The target was a DUF115 domain-containing protein from the TACK group.

Target sequence: MAQALVEEYRFGRIVIEGKAYERDVIVTPSGVLSPWWRKEGHLLTLEDLEEAAEAQVDCVVIGTGYSGMMEVLDDVVERFRKKGVKVYIADTRKAVEIYNQLVQKGAKVLAAFHLTC

Starting minibinder sequence: QNSIRRIKAFDKDKGEDTYLEVDKNDKEGLVKAFEKVAKRLEKKYKGRKREKKVKKFIKEKRKLLLESSGEEAVLQIAILFNYLNEPAQ

Modelled complex:
Amino acid sequence: MAQALVEEYRFGRIVIEGKAYERDVIVTPSGVLSPWWRKEGHLLTLEDLEEAAEAQVDCVVIGTGYSGMMEVLDDVVERFRKKGVKVYIADTRKAVEIYNQLVQKGAKVLAAFHLTC
Amino acid sequence: QNSIRRIKAFDKDKGEDTYLEVDKNDKEGLVKAFEKVAKRLEKKYKGRKREKKVKKFIKEKRKLLLESSGEEAVLQIAILFNYLNEPAQ
């Protein structure tokens, strides 16, 4: 099955496969995990990704929030790059665009979207 | 009436949604609501690692609020309100 596109994103709300999510999401080729919580709301650590970090993907897309306020630790980026996985980090409006472009080109993507700040 | 906006944030500590109501057509009220949230946010981060970043963030959103109206102004309040309600370590 092809990975689903993001149909809509606005502050605090994302629509994937016709379902609206109002809490943060992790998106993998196998589905959407929501709610997705981080230990610190403004910081993404490798631990916050849990078992999703083991997904077999071509790239990772991280949406840092509507205003880009979520910080991504360097260790997160390094872990994926060591596996040969490309990492894209942007505010969530741009991250959704990147995600859809990659999926439309046939990439398998792990996405982590912070929907607010 | 269509002018009232209910801003939602999730309070992880309580495990429930919390709300702030504003009138998008009441610019004076929007400024007051923003500053109330901003004051609470500055207090929350006083003395913390993110204090400087939070002050800069508030300054940027204040400028956007003052330069806008309606839904755009409500959005700036919603952004700060959600930031205020996220857990801090």

No experimental data stand behind the structures or binding outcomes described here; all are predictions.

Judged against the starting design, the first running best, the binder change Glu86→Gly conferred diminished predicted binding. In helix 3, Glu86 had hydrogen-bonded to target His42, His114 and Thr116, whereas glycine made no lasting contact. Losing this polar network probably contributed, and glycine may also have loosened the helix.

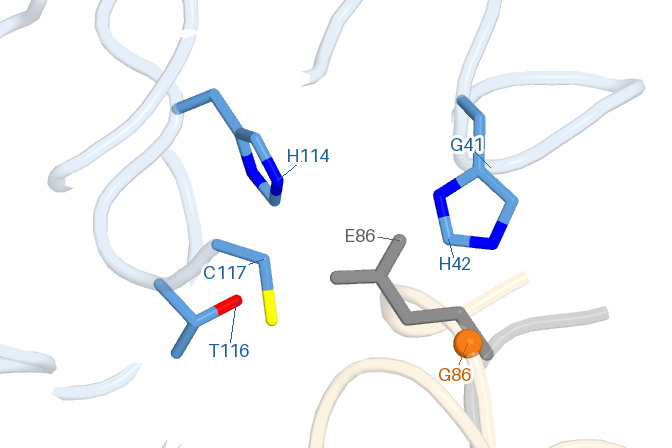
Glu86→Gly near target His42, His114 and Thr116, with the old side chain in gray, the new residue in orange and target residues in blue. These views use one predicted model apiece and draw its polar contacts as dashes; the description keeps to bonds found in a majority of the models.

In the trial of Val31→Ile + Pro87→Arg, modelled binding deteriorated relative to the running best. Binder position 31, in helix 1, had no stable target contact with either residue. In the C-terminal loop, binder Pro87 had formed a backbone hydrogen bond with target Gly41, while arginine only grazed target His42. Neither change was tested alone, so the cost could not be assigned.

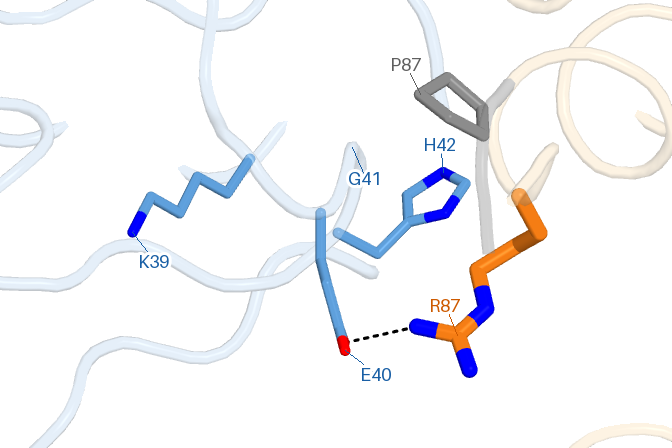
Pro87→Arg beside target Lys39, Glu40, Gly41 and His42.

Relative to the running best, Lys12→Tyr + Lys55→Leu made the computed interaction neither appreciably stronger nor weaker. Tyrosine at binder loop position 12 rested against target Trp37, as lysine had, and position 55 in helix 2 remained without a regular partner. The aromatic ring apparently offered little beyond what lysine's aliphatic stem supplied.

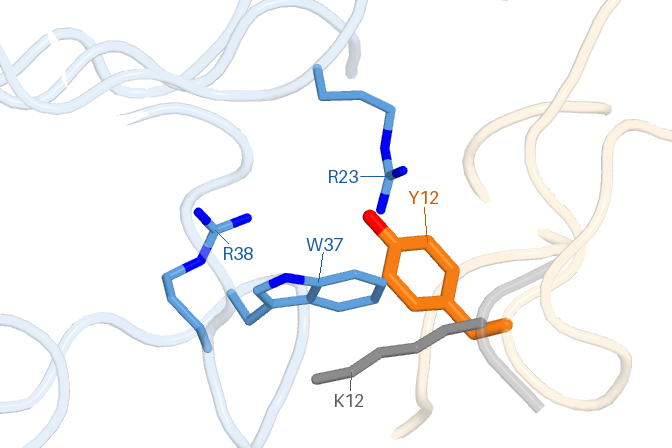
Lys12→Tyr with target Arg23, Trp37 and Arg38.

With Ala78→Val, predicted affinity was greatly diminished versus the running best. The alanine, in helix 3, had only brushed target Phe11, and valine packed against it. However, the salt bridges from binder Asp17 to target Arg23 and from binder Arg50 to target Glu71 were lost. The branched side chain may have been too bulky here, disturbing how the binder sat.

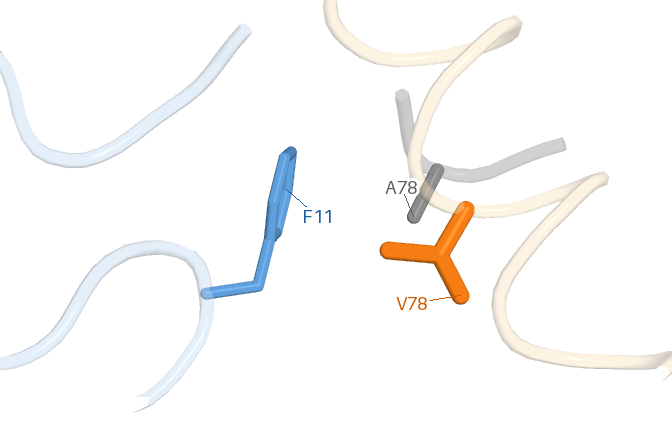
Ala78→Val next to target Phe11.

The Asn82→Phe + Tyr83→Asn variant was predicted to bind far less tightly than the running best. In helix 3, binder Asn82 had lain against target Phe11 and Thr116, and binder Tyr83 against target His42, Met69 and Cys117. The variant could not be placed reliably on the target, leaving its contacts unknown. Crowding by phenylalanine and loss of the tyrosine ring were both plausible causes.

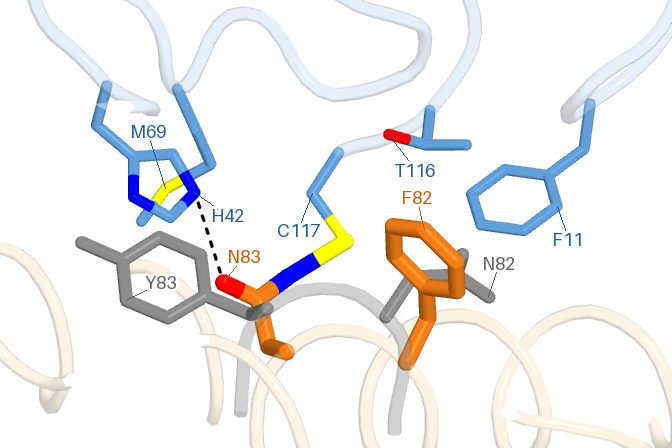
Asn82→Phe + Tyr83→Asn with target Phe11, His42, Met69, Thr116 and Cys117.

Judged against the running best, Phe57→His + Leu75→Lys conferred essentially no change in predicted binding and was not kept. In helix 2, histidine retained phenylalanine's packing with target Met69 but not with Ser67. In helix 3, lysine gave up leucine's contact with target Phe11, but stayed against target Tyr66 and hydrogen-bonded to it. New polar contacts, including a salt bridge from binder Lys53 to target Glu71, may have offset the lost packing.

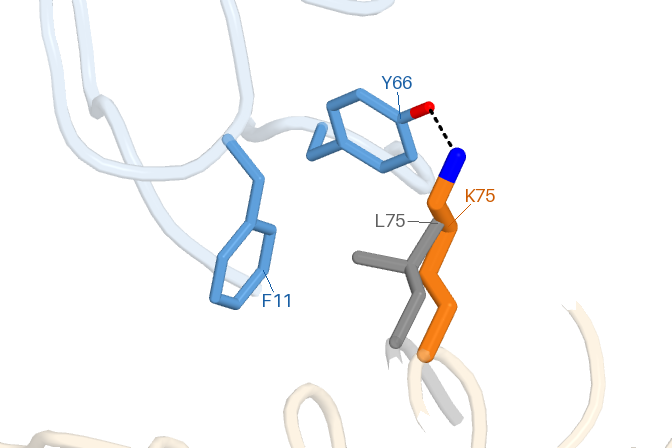
Leu75→Lys beside target Phe11 and Tyr66.

For Lys8→Arg, computed binding persisted nearly unchanged, and the running best stood. Both residues formed a salt bridge from strand 1 to target Glu22. Arginine added packing there but brought its positive charge near target Arg23, and these effects may have cancelled.

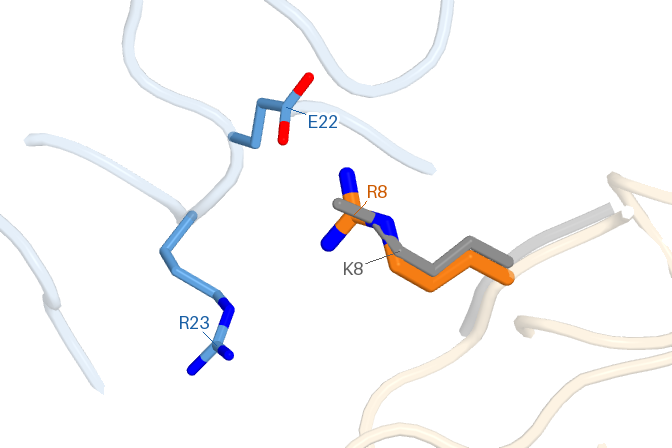
Lys8→Arg with target Glu22 and Arg23.

Relative to the running best, Gln89→Asp made the modelled interaction much weaker. The binder's terminal glutamine had hydrogen-bonded to the backbone of target Lys39 and leaned on target Glu40. Aspartate lacked the amide donor and put a negative charge near that glutamate, so repulsion probably compounded the lost bond.

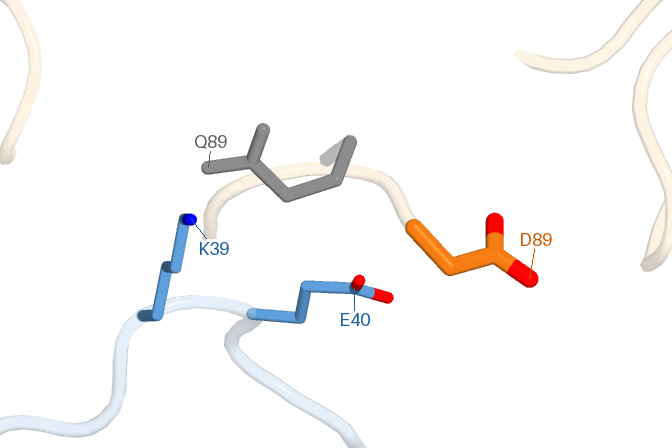
Gln89→Asp near target Lys39 and Glu40.

With Lys61→Arg + Pro87→Arg, expected affinity was diminished versus the running best. Binder Lys61, in helix 2, had hydrogen-bonded to target Ser67, and binder Pro87 to target Gly41; both arginines made only glancing contact. Pro87→Arg had now appeared in two unfavorable pairs, which cast suspicion on it without isolating its effect.

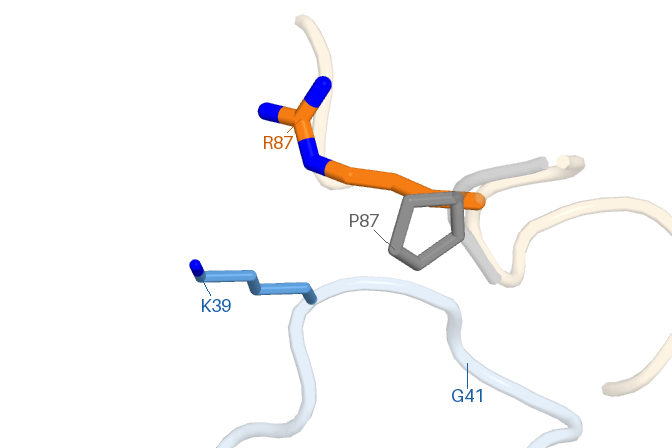
Pro87→Arg with target Lys39 and Gly41.

The Lys8→Trp + Lys61→Leu variant was computed to bind far less tightly than the running best. Tryptophan forfeited the salt bridge to target Glu22, and leucine traded the hydrogen bond to target Ser67 for packing against target Phe11. The binder shifted, and its Phe10 and Lys12 came away from target Trp37. The polar contacts may have helped to orient it, although the two changes were not separated.

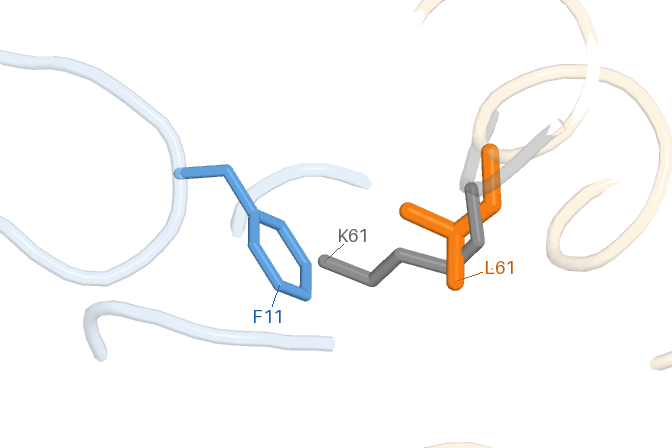
Lys61→Leu near target Phe11, with the old binder superimposed on the new pose.

Judged against the running best, still the starting design, Lys12→Trp conferred no clear change in predicted binding. Tryptophan kept the contact with target Trp37 and reached target Gly41, while binder Tyr45 lost its hydrogen bond to target His42. As with tyrosine, more aromatic surface in this loop seemed to bring no net benefit.

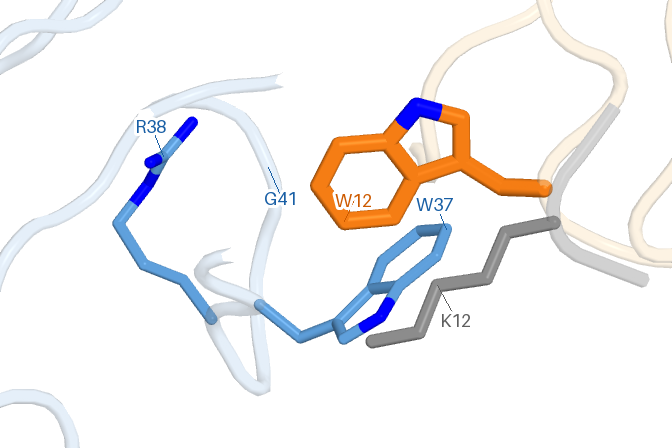
Lys12→Trp with target Trp37, Arg38 and Gly41.

In the trial of Lys12→Arg, modelled binding improved, and the variant became the running best. Arginine preserved the packing against target Trp37 and added a hydrogen bond to the backbone of target Arg38. Its long side chain, tipped with hydrogen-bond donors, thus made a link that lysine, tyrosine and tryptophan had not, which probably explained the gain.

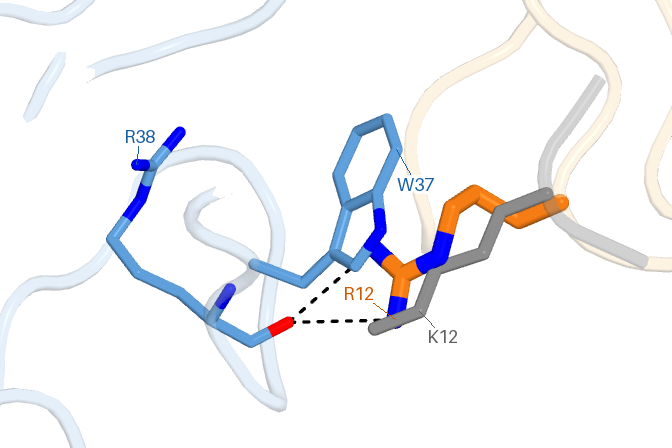
Lys12→Arg beside target Trp37 and Arg38.

Relative to this new running best, Phe57→Leu made the predicted interaction weaker. Leucine still met target Met69 but no longer target Ser67, and binder Pro87 lost its bond to target Gly41. Histidine had also lost the Ser67 contact without an overall penalty, so either a flat ring suited this site better or the accompanying Leu75→Lys had compensated.

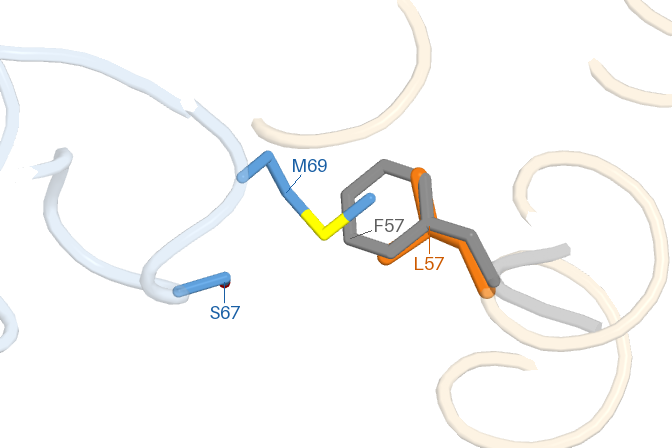
Phe57→Leu with target Ser67 and Met69.

With Pro87→Ser, computed affinity improved over the running best, and the change was carried forward alongside Lys12→Arg. Serine lost proline's backbone bond to target Gly41 and only skimmed target His42, so its own contacts did not explain the result. Elsewhere, amid some losses, binder Arg12 gained packing with target Gly41 and a hydrogen bond to the backbone of target Lys39, and binder Glu86 bonded to target Thr116. A small, more flexible residue may have let these neighbors settle in a way that arginine at position 87 had not.

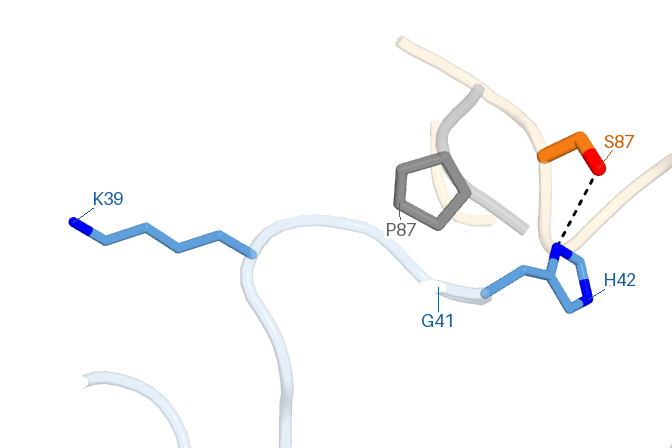
Pro87→Ser near target Lys39, Gly41 and His42.

The Arg12→Asn variant was predicted to bind less tightly than the running best. Arginine had lain along target Trp37 and Gly41 while bonding to the backbone of target Arg38 and Lys39. Asparagine kept only a marginal contact with Trp37. Although also a hydrogen-bond donor, it was apparently too short to reach that backbone.

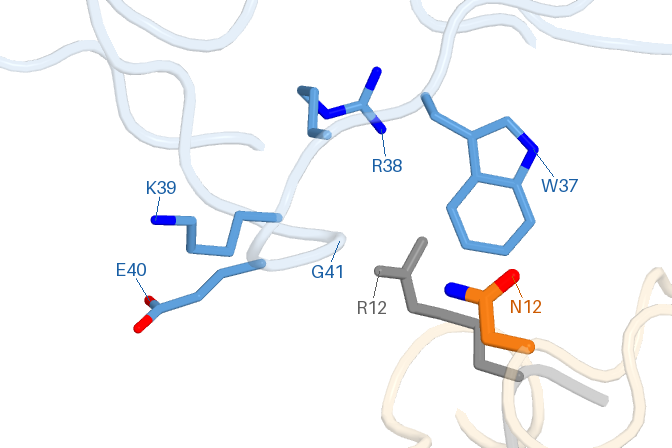
Arg12→Asn with the target loop from Trp37 to Gly41.

Judged against the running best, Lys44→Leu + Lys61→Gln conferred improved predicted binding, and both changes were kept. Binder position 44, in helix 1, had no persistent target contact before or after, and glutamine reduced the hydrogen bond with target Ser67 to a faint touch. Binder Tyr83 gained a backbone hydrogen bond to target His42. The changed residues' own contacts did not account for the improvement, and neither could be credited alone.

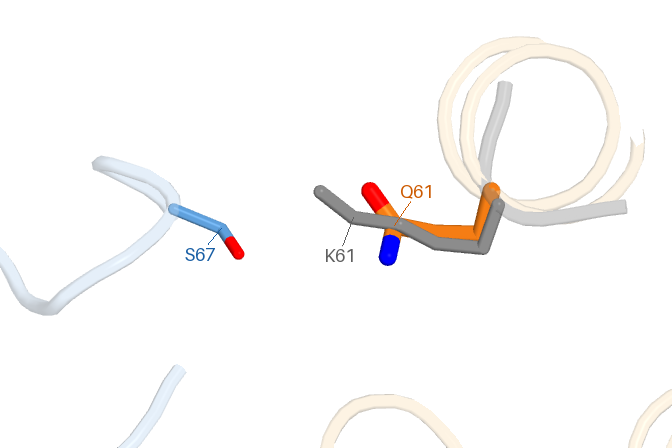
Lys61→Gln next to target Ser67.

For Arg50→Tyr, modelled binding persisted about unchanged relative to the running best, and the change was not adopted. At this binder loop position, a salt bridge to target Glu71 became a hydrogen bond to the same residue, suggesting that a neutral donor could stand in for the charge.

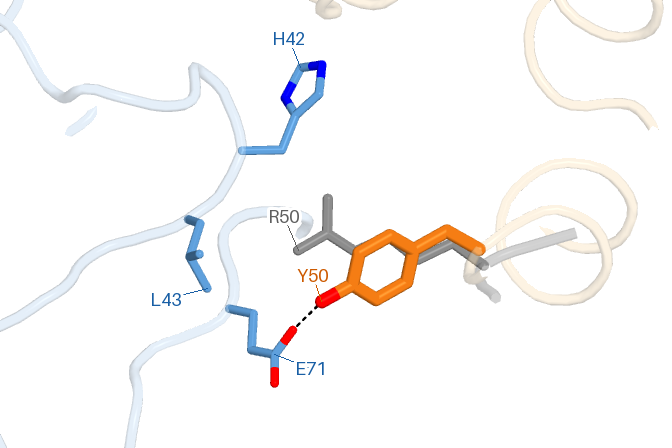
Arg50→Tyr with target His42, Leu43 and Glu71.

The best design overall carried Lys12→Arg + Lys44→Leu + Lys61→Gln + Pro87→Ser. It was predicted to bind far better than the starting design, and its interface was modelled with confidence.

Final sequence: QNSIRRIKAFDRDKGEDTYLEVDKNDKEGLVKAFEKVAKRLEKLYKGRKREKKVKKFIKEQRKLLLESSGEEAVLQIAILFNYLNESAQ

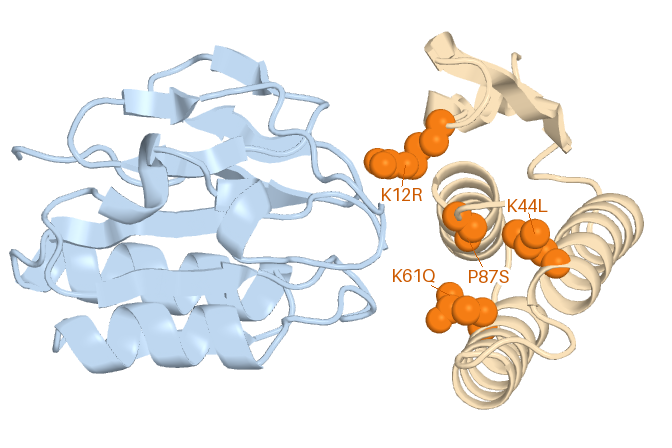
The whole final complex, with the target in pale blue, the binder in pale orange and side chains that differ from the start as orange spheres.

Taken together, the predictions favored a binder that met this target's loops with a packed center and polar contacts around it. In helix 3, hydrophobic Leu75 and Ile79 covered target Phe11 and Tyr66, binder Asn82 met target Phe11 and Thr116, and binder Tyr83 lay against target His42, Met69 and Cys117. The same helix did better with a small residue at position 78 and a hydrogen-bonding glutamate at 86. In helix 2, an aromatic ring at position 57 was preferred against target Met69.

Around this center, the predictions favored arginine at binder position 12, long enough to lie on target Trp37 and bond to the adjacent backbone. They also favored serine at binder position 87, which hydrogen-bonded to target His42 in the final model, and the binder's Leu44 and Gln61 as a pair. Either lysine or arginine at binder position 8 served target Glu22, and either arginine or tyrosine at 50 served target Glu71. Binder Phe10, against target Arg23 and Trp37, and binder Asp17, paired with that arginine, were never varied.

The predictions disfavored valine at binder position 78, glycine at 86, leucine at 57, a short amide at 12 and a negative charge at 89 beside target Glu40. On the evidence of paired changes only, they also argued against arginine at binder position 87, hydrophobic residues at both 8 and 61, and Asn82→Phe + Tyr83→Asn.